# Nanobody edits against a Campylobacter phosphorelay protein

Target, a Campylobacter phosphorelay protein: SLDKLIVNLSRDDKFQSNSLELNRIFHNIKTASQYLDLSPIAKLSAIAEDITDRLKSNRTTGVKASNELIDWLLLVADQLQGYLDDIENDEIYLRILNPKIIAIPNEIFN

Starting nanobody, numbered sequentially along the chain: EVKLVESGGGLVQPGGSLRLSCAASGSDFIIYIMGWYRQTPGKQRDLVADIVIFGSTDYGDSVKGRFTISRDNTKNTVYLQMNSLKPEDTAVYYCYGFAGFGLEYWGQGTQVTVSS

The two are predicted to dock like this:
Amino acid sequence: SLDKLIVNLSRDDKFQSNSLELNRIFHNIKTASQYLDLSPIAKLSAIAEDITDRLKSNRTTGVKASNELIDWLLLVADQLQGYLDDIENDEIYLRILNPKIIAIPNEIFN
Amino acid sequence: EVKLVESGGGLVQPGGSLRLSCAASGSDFIIYIMGWYRQTPGKQRDLVADIVIFGSTDYGDSVKGRFTISRDNTKNTVYLQMNSLKPEDTAVYYCYGFAGFGLEYWGQGTQVTVSS
């Protein structure tokens, strides 16, 4: 799933393919959430999409995602899954945003 | 304190062009999403365009192909080039910045009027 794709951004043999796949996933979440007027999801997804677009556009060999970025993306994935579960279960109160997500990483490459 | 300062609004003929600018000052942190919303009286603010730190863009359907958003990260400045302006584009345009949840910023708004 998302977690496996994200963790493998630390691997040379997976970096490019997983950056591309993650970019597609975050784009799809962003466009769906914009259509549904789900602003927190849309903004989080837009930032993740932008970062993964930067990763997939990198042509330098041996470059990997930083551990800080991987940790941040894992928090984002957990938050997005939680929102989707809340919506699927018809919860009138969506779960709170994990406050660690606010600290978006300064360094995205290792 | 973060301050968004807009410029470039005004009165223009249909078919004309305007360029809006918005500079962010006072920020100790990255403003990841910058953009423009617009509002007419009695309506909610609608997205016109936004741009993320590395260049990803989104546009409202009614402005696609006519408006172009760009940013200069060294100046913390976002620009909106508005071409082929129509009377329907008349609104107050607000600069927007997003640096994280609880860190959202709005400019004071600048009036754009498209009239003959």

All structures and binding outcomes here were computed, and none was measured.

## Trial 1: F54I

F54I replaced a CDR2 ring that lay against target D50, I51, R54 and I108, while its backbone hydrogen-bonded to D50. The variant ranked far worse than the starting design. No reliable pose emerged, but the shorter, branched isoleucine probably could not span that patch.

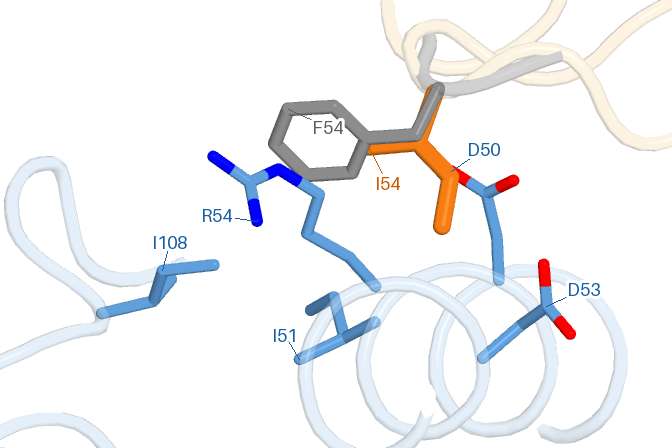
F54I laid onto the earlier pose, with the old side chain gray, the new one orange, and target D50, I51, R54 and I108 blue. Throughout, dashed lines are the polar contacts of just the one model drawn; the description keeps to bonds found in a majority of the models.

## Trial 2: V52A

V52A trimmed a CDR2 valine that touched target I47 and D50. The modelled interaction got much weaker. The binder's placement became uncertain, perhaps because alanine left a gap over target I47.

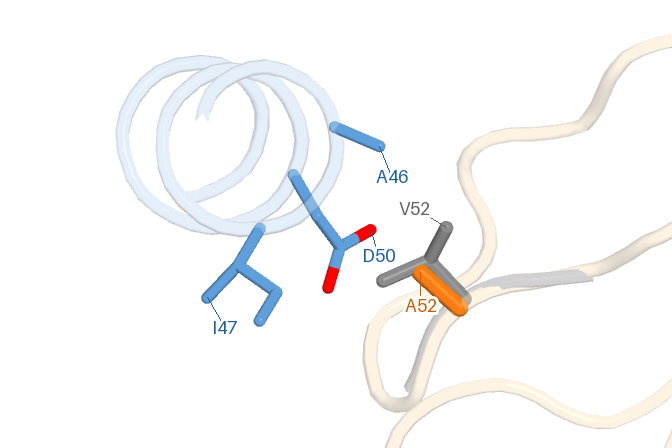
V52A beside target A46, I47 and D50.

## Trial 3: G55W

Binder G55, in CDR2, made a backbone hydrogen bond to target D50, and G55W gave it a large side chain. This came out behind in the prediction, with no dependable pose. The loop may need glycine's small size or backbone freedom here.

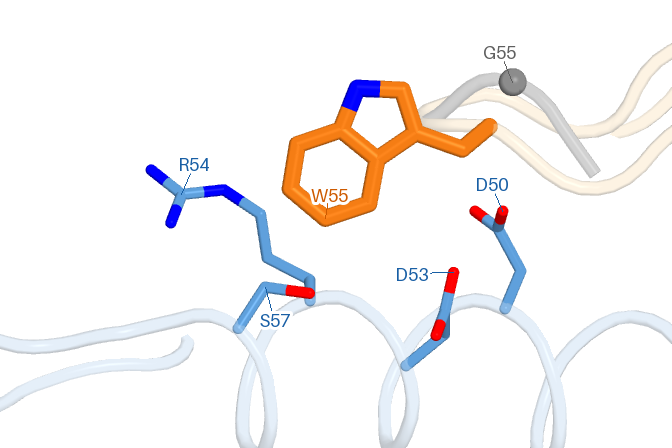
G55W with target D50, D53, R54 and S57.

## Trial 4: Y32Q

Y32Q put a polar amide in place of a CDR1 ring resting on target I47 and I104. It ranked worse. The new contacts could not be assigned, though glutamine is plausibly a poor partner for two isoleucines.

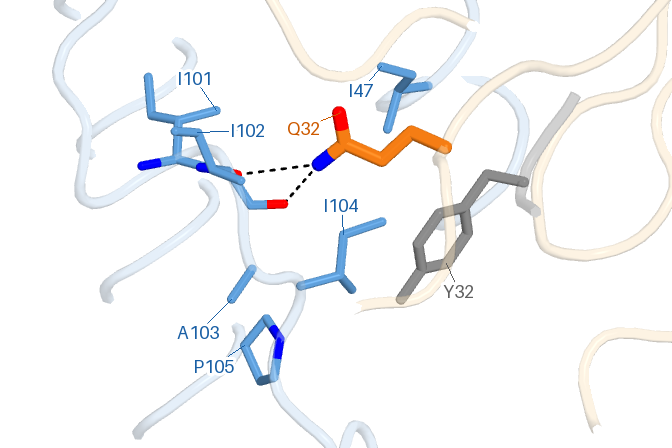
Y32Q near target I47, I104 and P105.

## Trial 5: Y32W

Y32W enlarged the same ring over target I47 and I104. The modelled interaction got stronger, and this variant replaced the starting design as the incumbent. Binder W32 kept both contacts and also reached target I51. Together with the glutamine result, this suggested that the patch rewards a broad nonpolar surface.

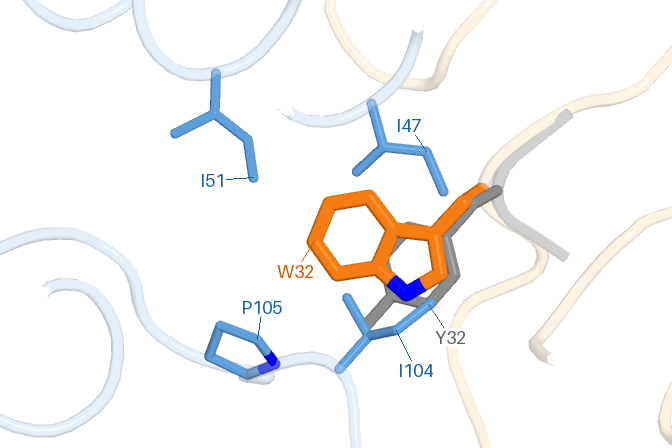
Y32W with target I47, I51, I104 and P105.

## Trial 6: V52A

With W32 in place, V52A again shortened the binder valine touching target I47 and D50. It ranked worse than the incumbent. Binder A52 still met target D50 but lost I47, while binder I53 gained a backbone hydrogen bond to D50. That bond apparently did not make up for the missing hydrophobic contact.

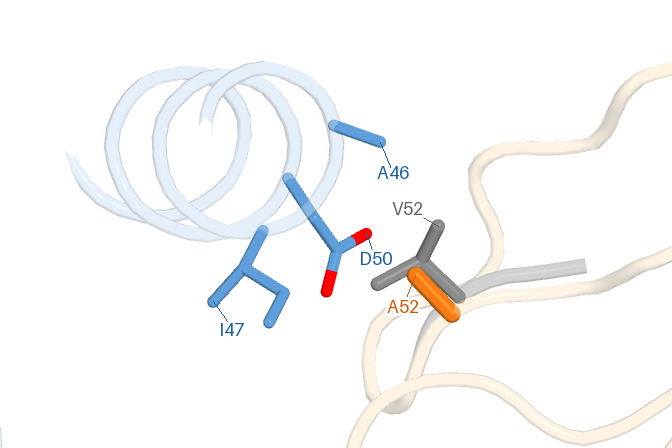
V52A alongside target A46, I47 and D50.

## Trial 7: F54Y

F54Y added a hydroxyl to the binder ring covering target D50, I51, R54 and I108. The ranking was essentially unchanged, and the incumbent kept F54. Tyrosine preserved those contacts and the backbone bond to D50. Set against F54I, this pointed to the aromatic ring as the useful feature.

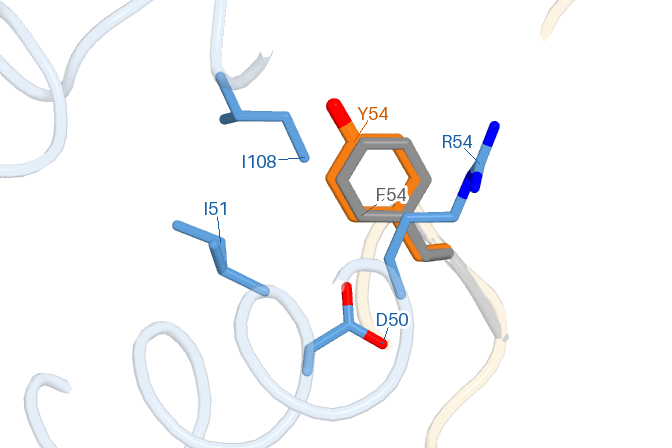
F54Y among target D50, I51, R54 and I108.

## Trial 8: S56R

S56R replaced a CDR2 serine that sat against target D50, hydrogen-bonding through both backbone and side chain. The prediction put it behind the incumbent. Arginine kept the backbone bond and formed a salt bridge with target E49, and binder L103 picked up target I102. However, the side-chain bond to D50 disappeared and the new positive charge lay near target K30, costs that probably outweighed the gains.

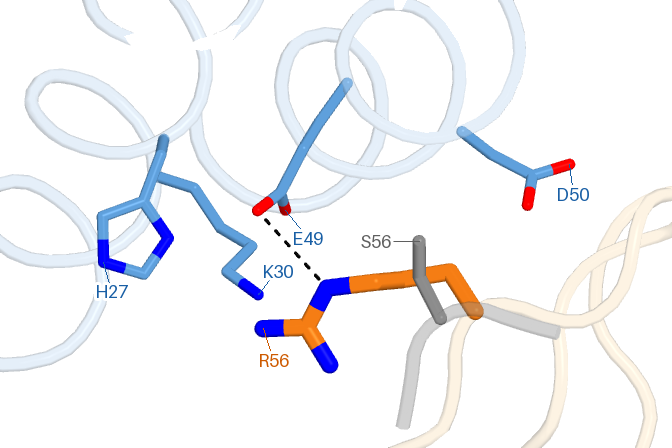
S56R with target H27, K30, E49 and D50.

## Trial 9: I30L/G55D

I30L/G55D changed a CDR1 isoleucine touching target N106 and the glycine whose backbone bonded to target D50. The pair ranked far worse and could not be placed reliably. An aspartate beside D50 might repel it or strain the loop, but the share due to I30L was not isolated.

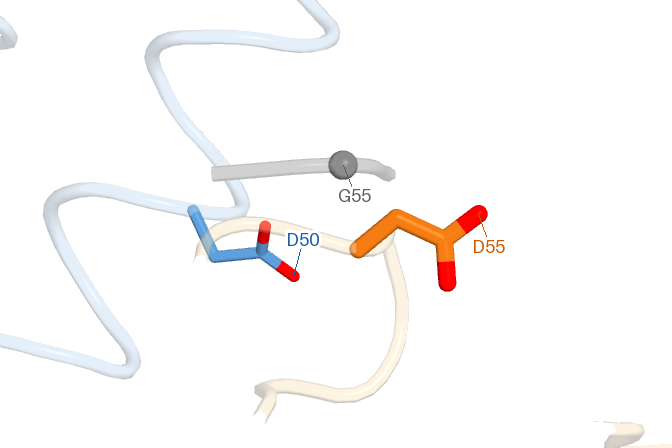
G55D beside target D50.

## Trial 10: I30V/F101N

I30V/F101N shortened the binder residue against target N106 and replaced a CDR3 ring lying on target P40, L44 and L97. The modelled interaction became far weaker, leaving no trustworthy pose. Asparagine would cover that nonpolar patch poorly, although I30V may also have contributed.

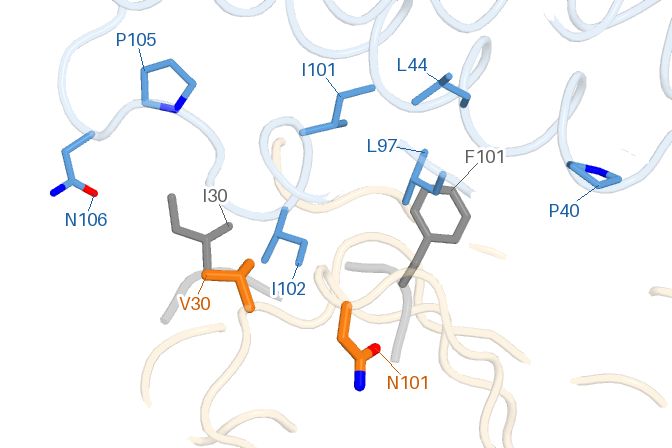
I30V/F101N with target residues including P40, L44, L97 and N106.

## Trial 11: I53Y

I53Y put an aromatic ring on a CDR2 residue that only grazed target D50. The variant came out ahead in the prediction and became the incumbent, now carrying Y32W/I53Y. Tyrosine likewise made only marginal contact with D50, and binder F101 lost its contact with target L44. The contacts did not explain the gain.

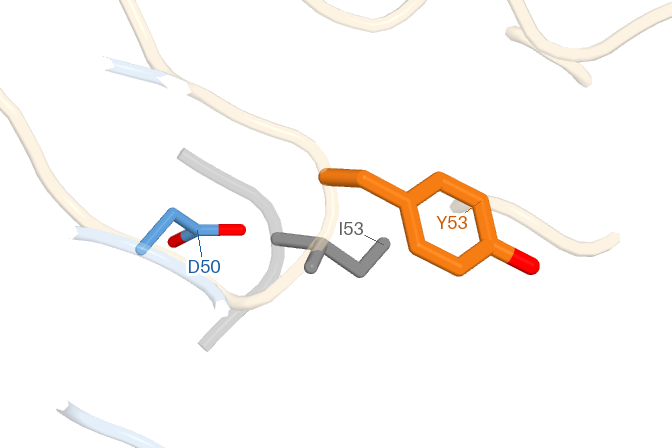
I53Y near target D50.

## Trial 12: F54I/Y96R

F54I/Y96R removed the binder ring on target D50, I51, R54 and I108, along with a CDR3 tyrosine against target K43. It ranked far worse than the incumbent, and its pose was unresolved. F54I alone had already been very costly, so any added penalty from an arginine near K43 remained conjecture.

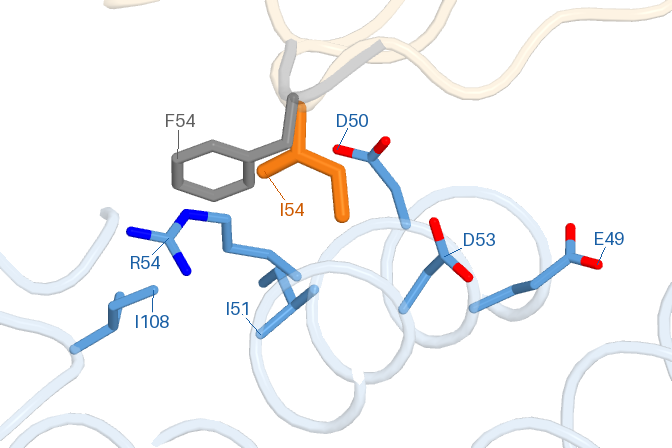
F54I overlaid on the earlier pose, with target D50, I51, R54 and I108.

## Trial 13: I33W

I33W enlarged a CDR1 isoleucine that had contacted target K43 and I47 in the starting design. The variant fell far behind in the prediction. Tryptophan merely brushed target A46, suggesting that it was too bulky for the space isoleucine had occupied.

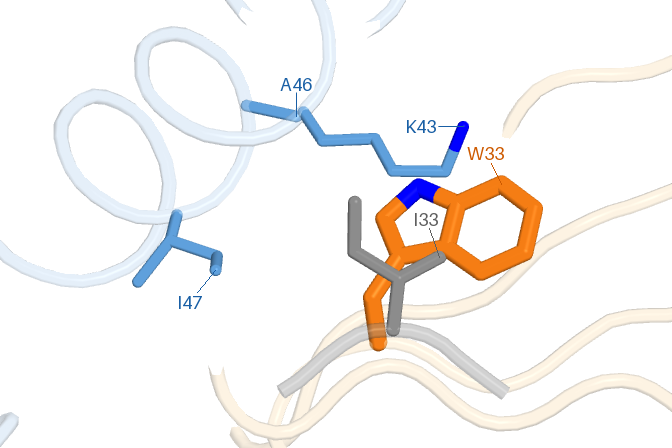
I33W with target K43, A46 and I47.

## Trial 14: D58H/F98I

D58H/F98I altered a CDR2 aspartate hydrogen-bonded to target Q34 and a CDR3 ring on target K43 and I47. A much weaker modelled interaction followed, without a credible pose. Losing the polar contact, the aromatic surface or both could have been responsible.

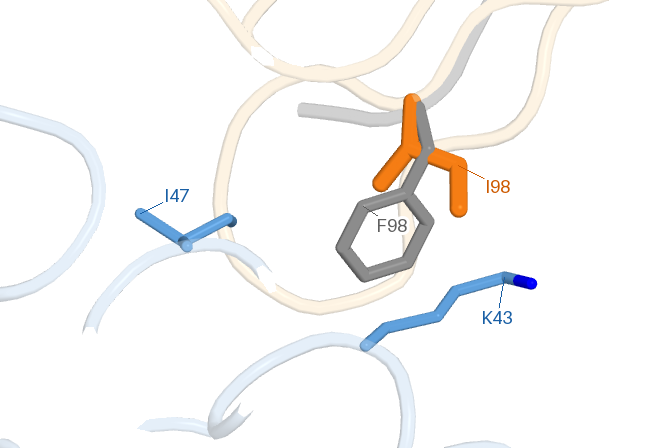
F98I superimposed on the earlier pose, with target K43 and I47.

## Trial 15: S56T/F98W

S56T/F98W added a methyl to the binder serine bonded to target D50 and widened the ring on target K43 and I47. The pair ranked better, and both edits joined the incumbent.

Binder T56 kept both hydrogen bonds to D50 and also touched target E49, while W98 retained the old ring's partners. Binder F101 gained target K43 and regained L44, and binder Y96 lost its packing against K43. Fuller coverage with the hydroxyl preserved may explain the result, but neither edit was tested alone.

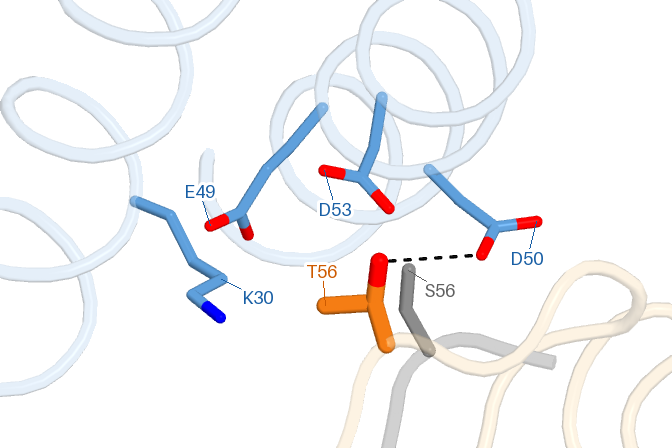
S56T with target K30, E49, D50 and D53.

## Trial 16: F101H

F101H put a smaller, more polar ring where the binder met target P40, K43, L44 and L97. It came out far behind the incumbent in the prediction. Histidine retained only L97, although binder V52 gained target A46 and binder Y96 settled against K43 again. As with the asparagine variant, the likely problem was lost hydrophobic coverage, seen here without a second edit.

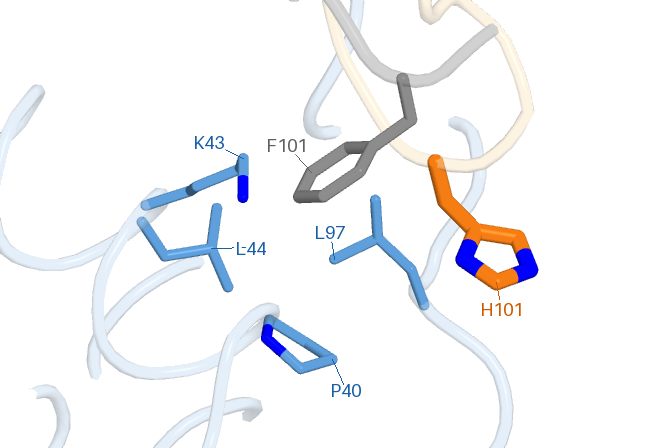
F101H with target P40, K43, L44 and L97.

## Trial 17: T57V

T57V swapped a hydroxyl for a methyl on a CDR2 residue that scarcely reached target K30. It ranked about level with the incumbent and was not kept. Valine was similarly peripheral, which probably explains why the change mattered so little.

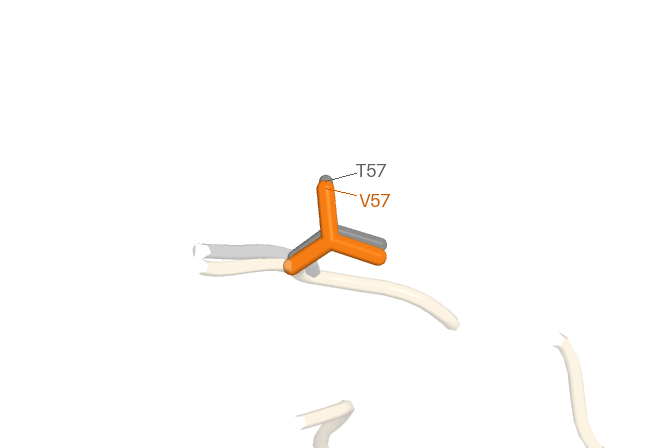
T57V, with no target residue close enough to be drawn.

## The design carrying Y32W/I53Y/S56T/F98W

The best design overall was the incumbent from trial 15: EVKLVESGGGLVQPGGSLRLSCAASGSDFIIWIMGWYRQTPGKQRDLVADIVYFGTTDYGDSVKGRFTISRDNTKNTVYLQMNSLKPEDTAVYYCYGWAGFGLEYWGQGTQVTVSS

It ranked far better than the start, and its interface was predicted with moderate confidence. In this model, binder Y53 made a backbone hydrogen bond to target D50, and binder Y96 hydrogen-bonded to target K43.

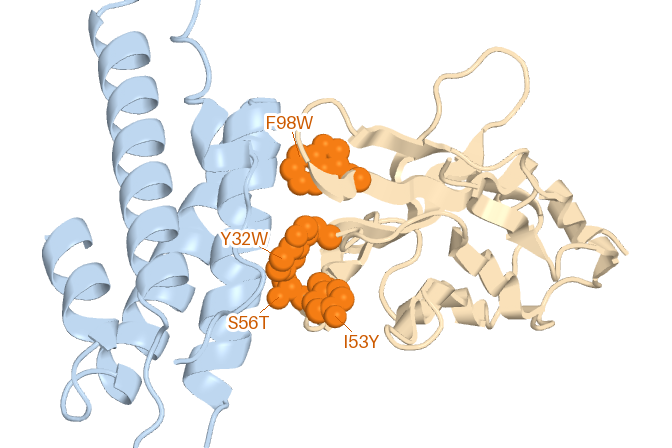
The whole final complex, with the target pale blue, the binder pale orange and the side chains of Y32W/I53Y/S56T/F98W as orange spheres.

## What this target wants from a binder

The predictions favored aromatic side chains over the target's nonpolar patches: binder W32 on I47, I51 and I104, phenylalanine or tyrosine at binder 54 on I51 and I108, and binder F101 on P40, L44 and L97. Binder W98, on target K43 and I47, was favored in combination with T56. Binder Y53 was also preferred, for no evident structural reason.

The polar anchor was target D50, hydrogen-bonded by the backbone of binder residues 53 to 56. Around it, the predictions favored valine over alanine at binder 52, glycine at 55, and a small hydroxyl side chain at 56.

They disfavored polar replacements for the rings at binder 32 and 101, loss of the ring at 54, tryptophan at 33 or 55, and arginine at 56 beside target K30. Added bulk therefore depended on the site: tryptophan strengthened the modelled interaction at binder 32 and sharply weakened it one residue along.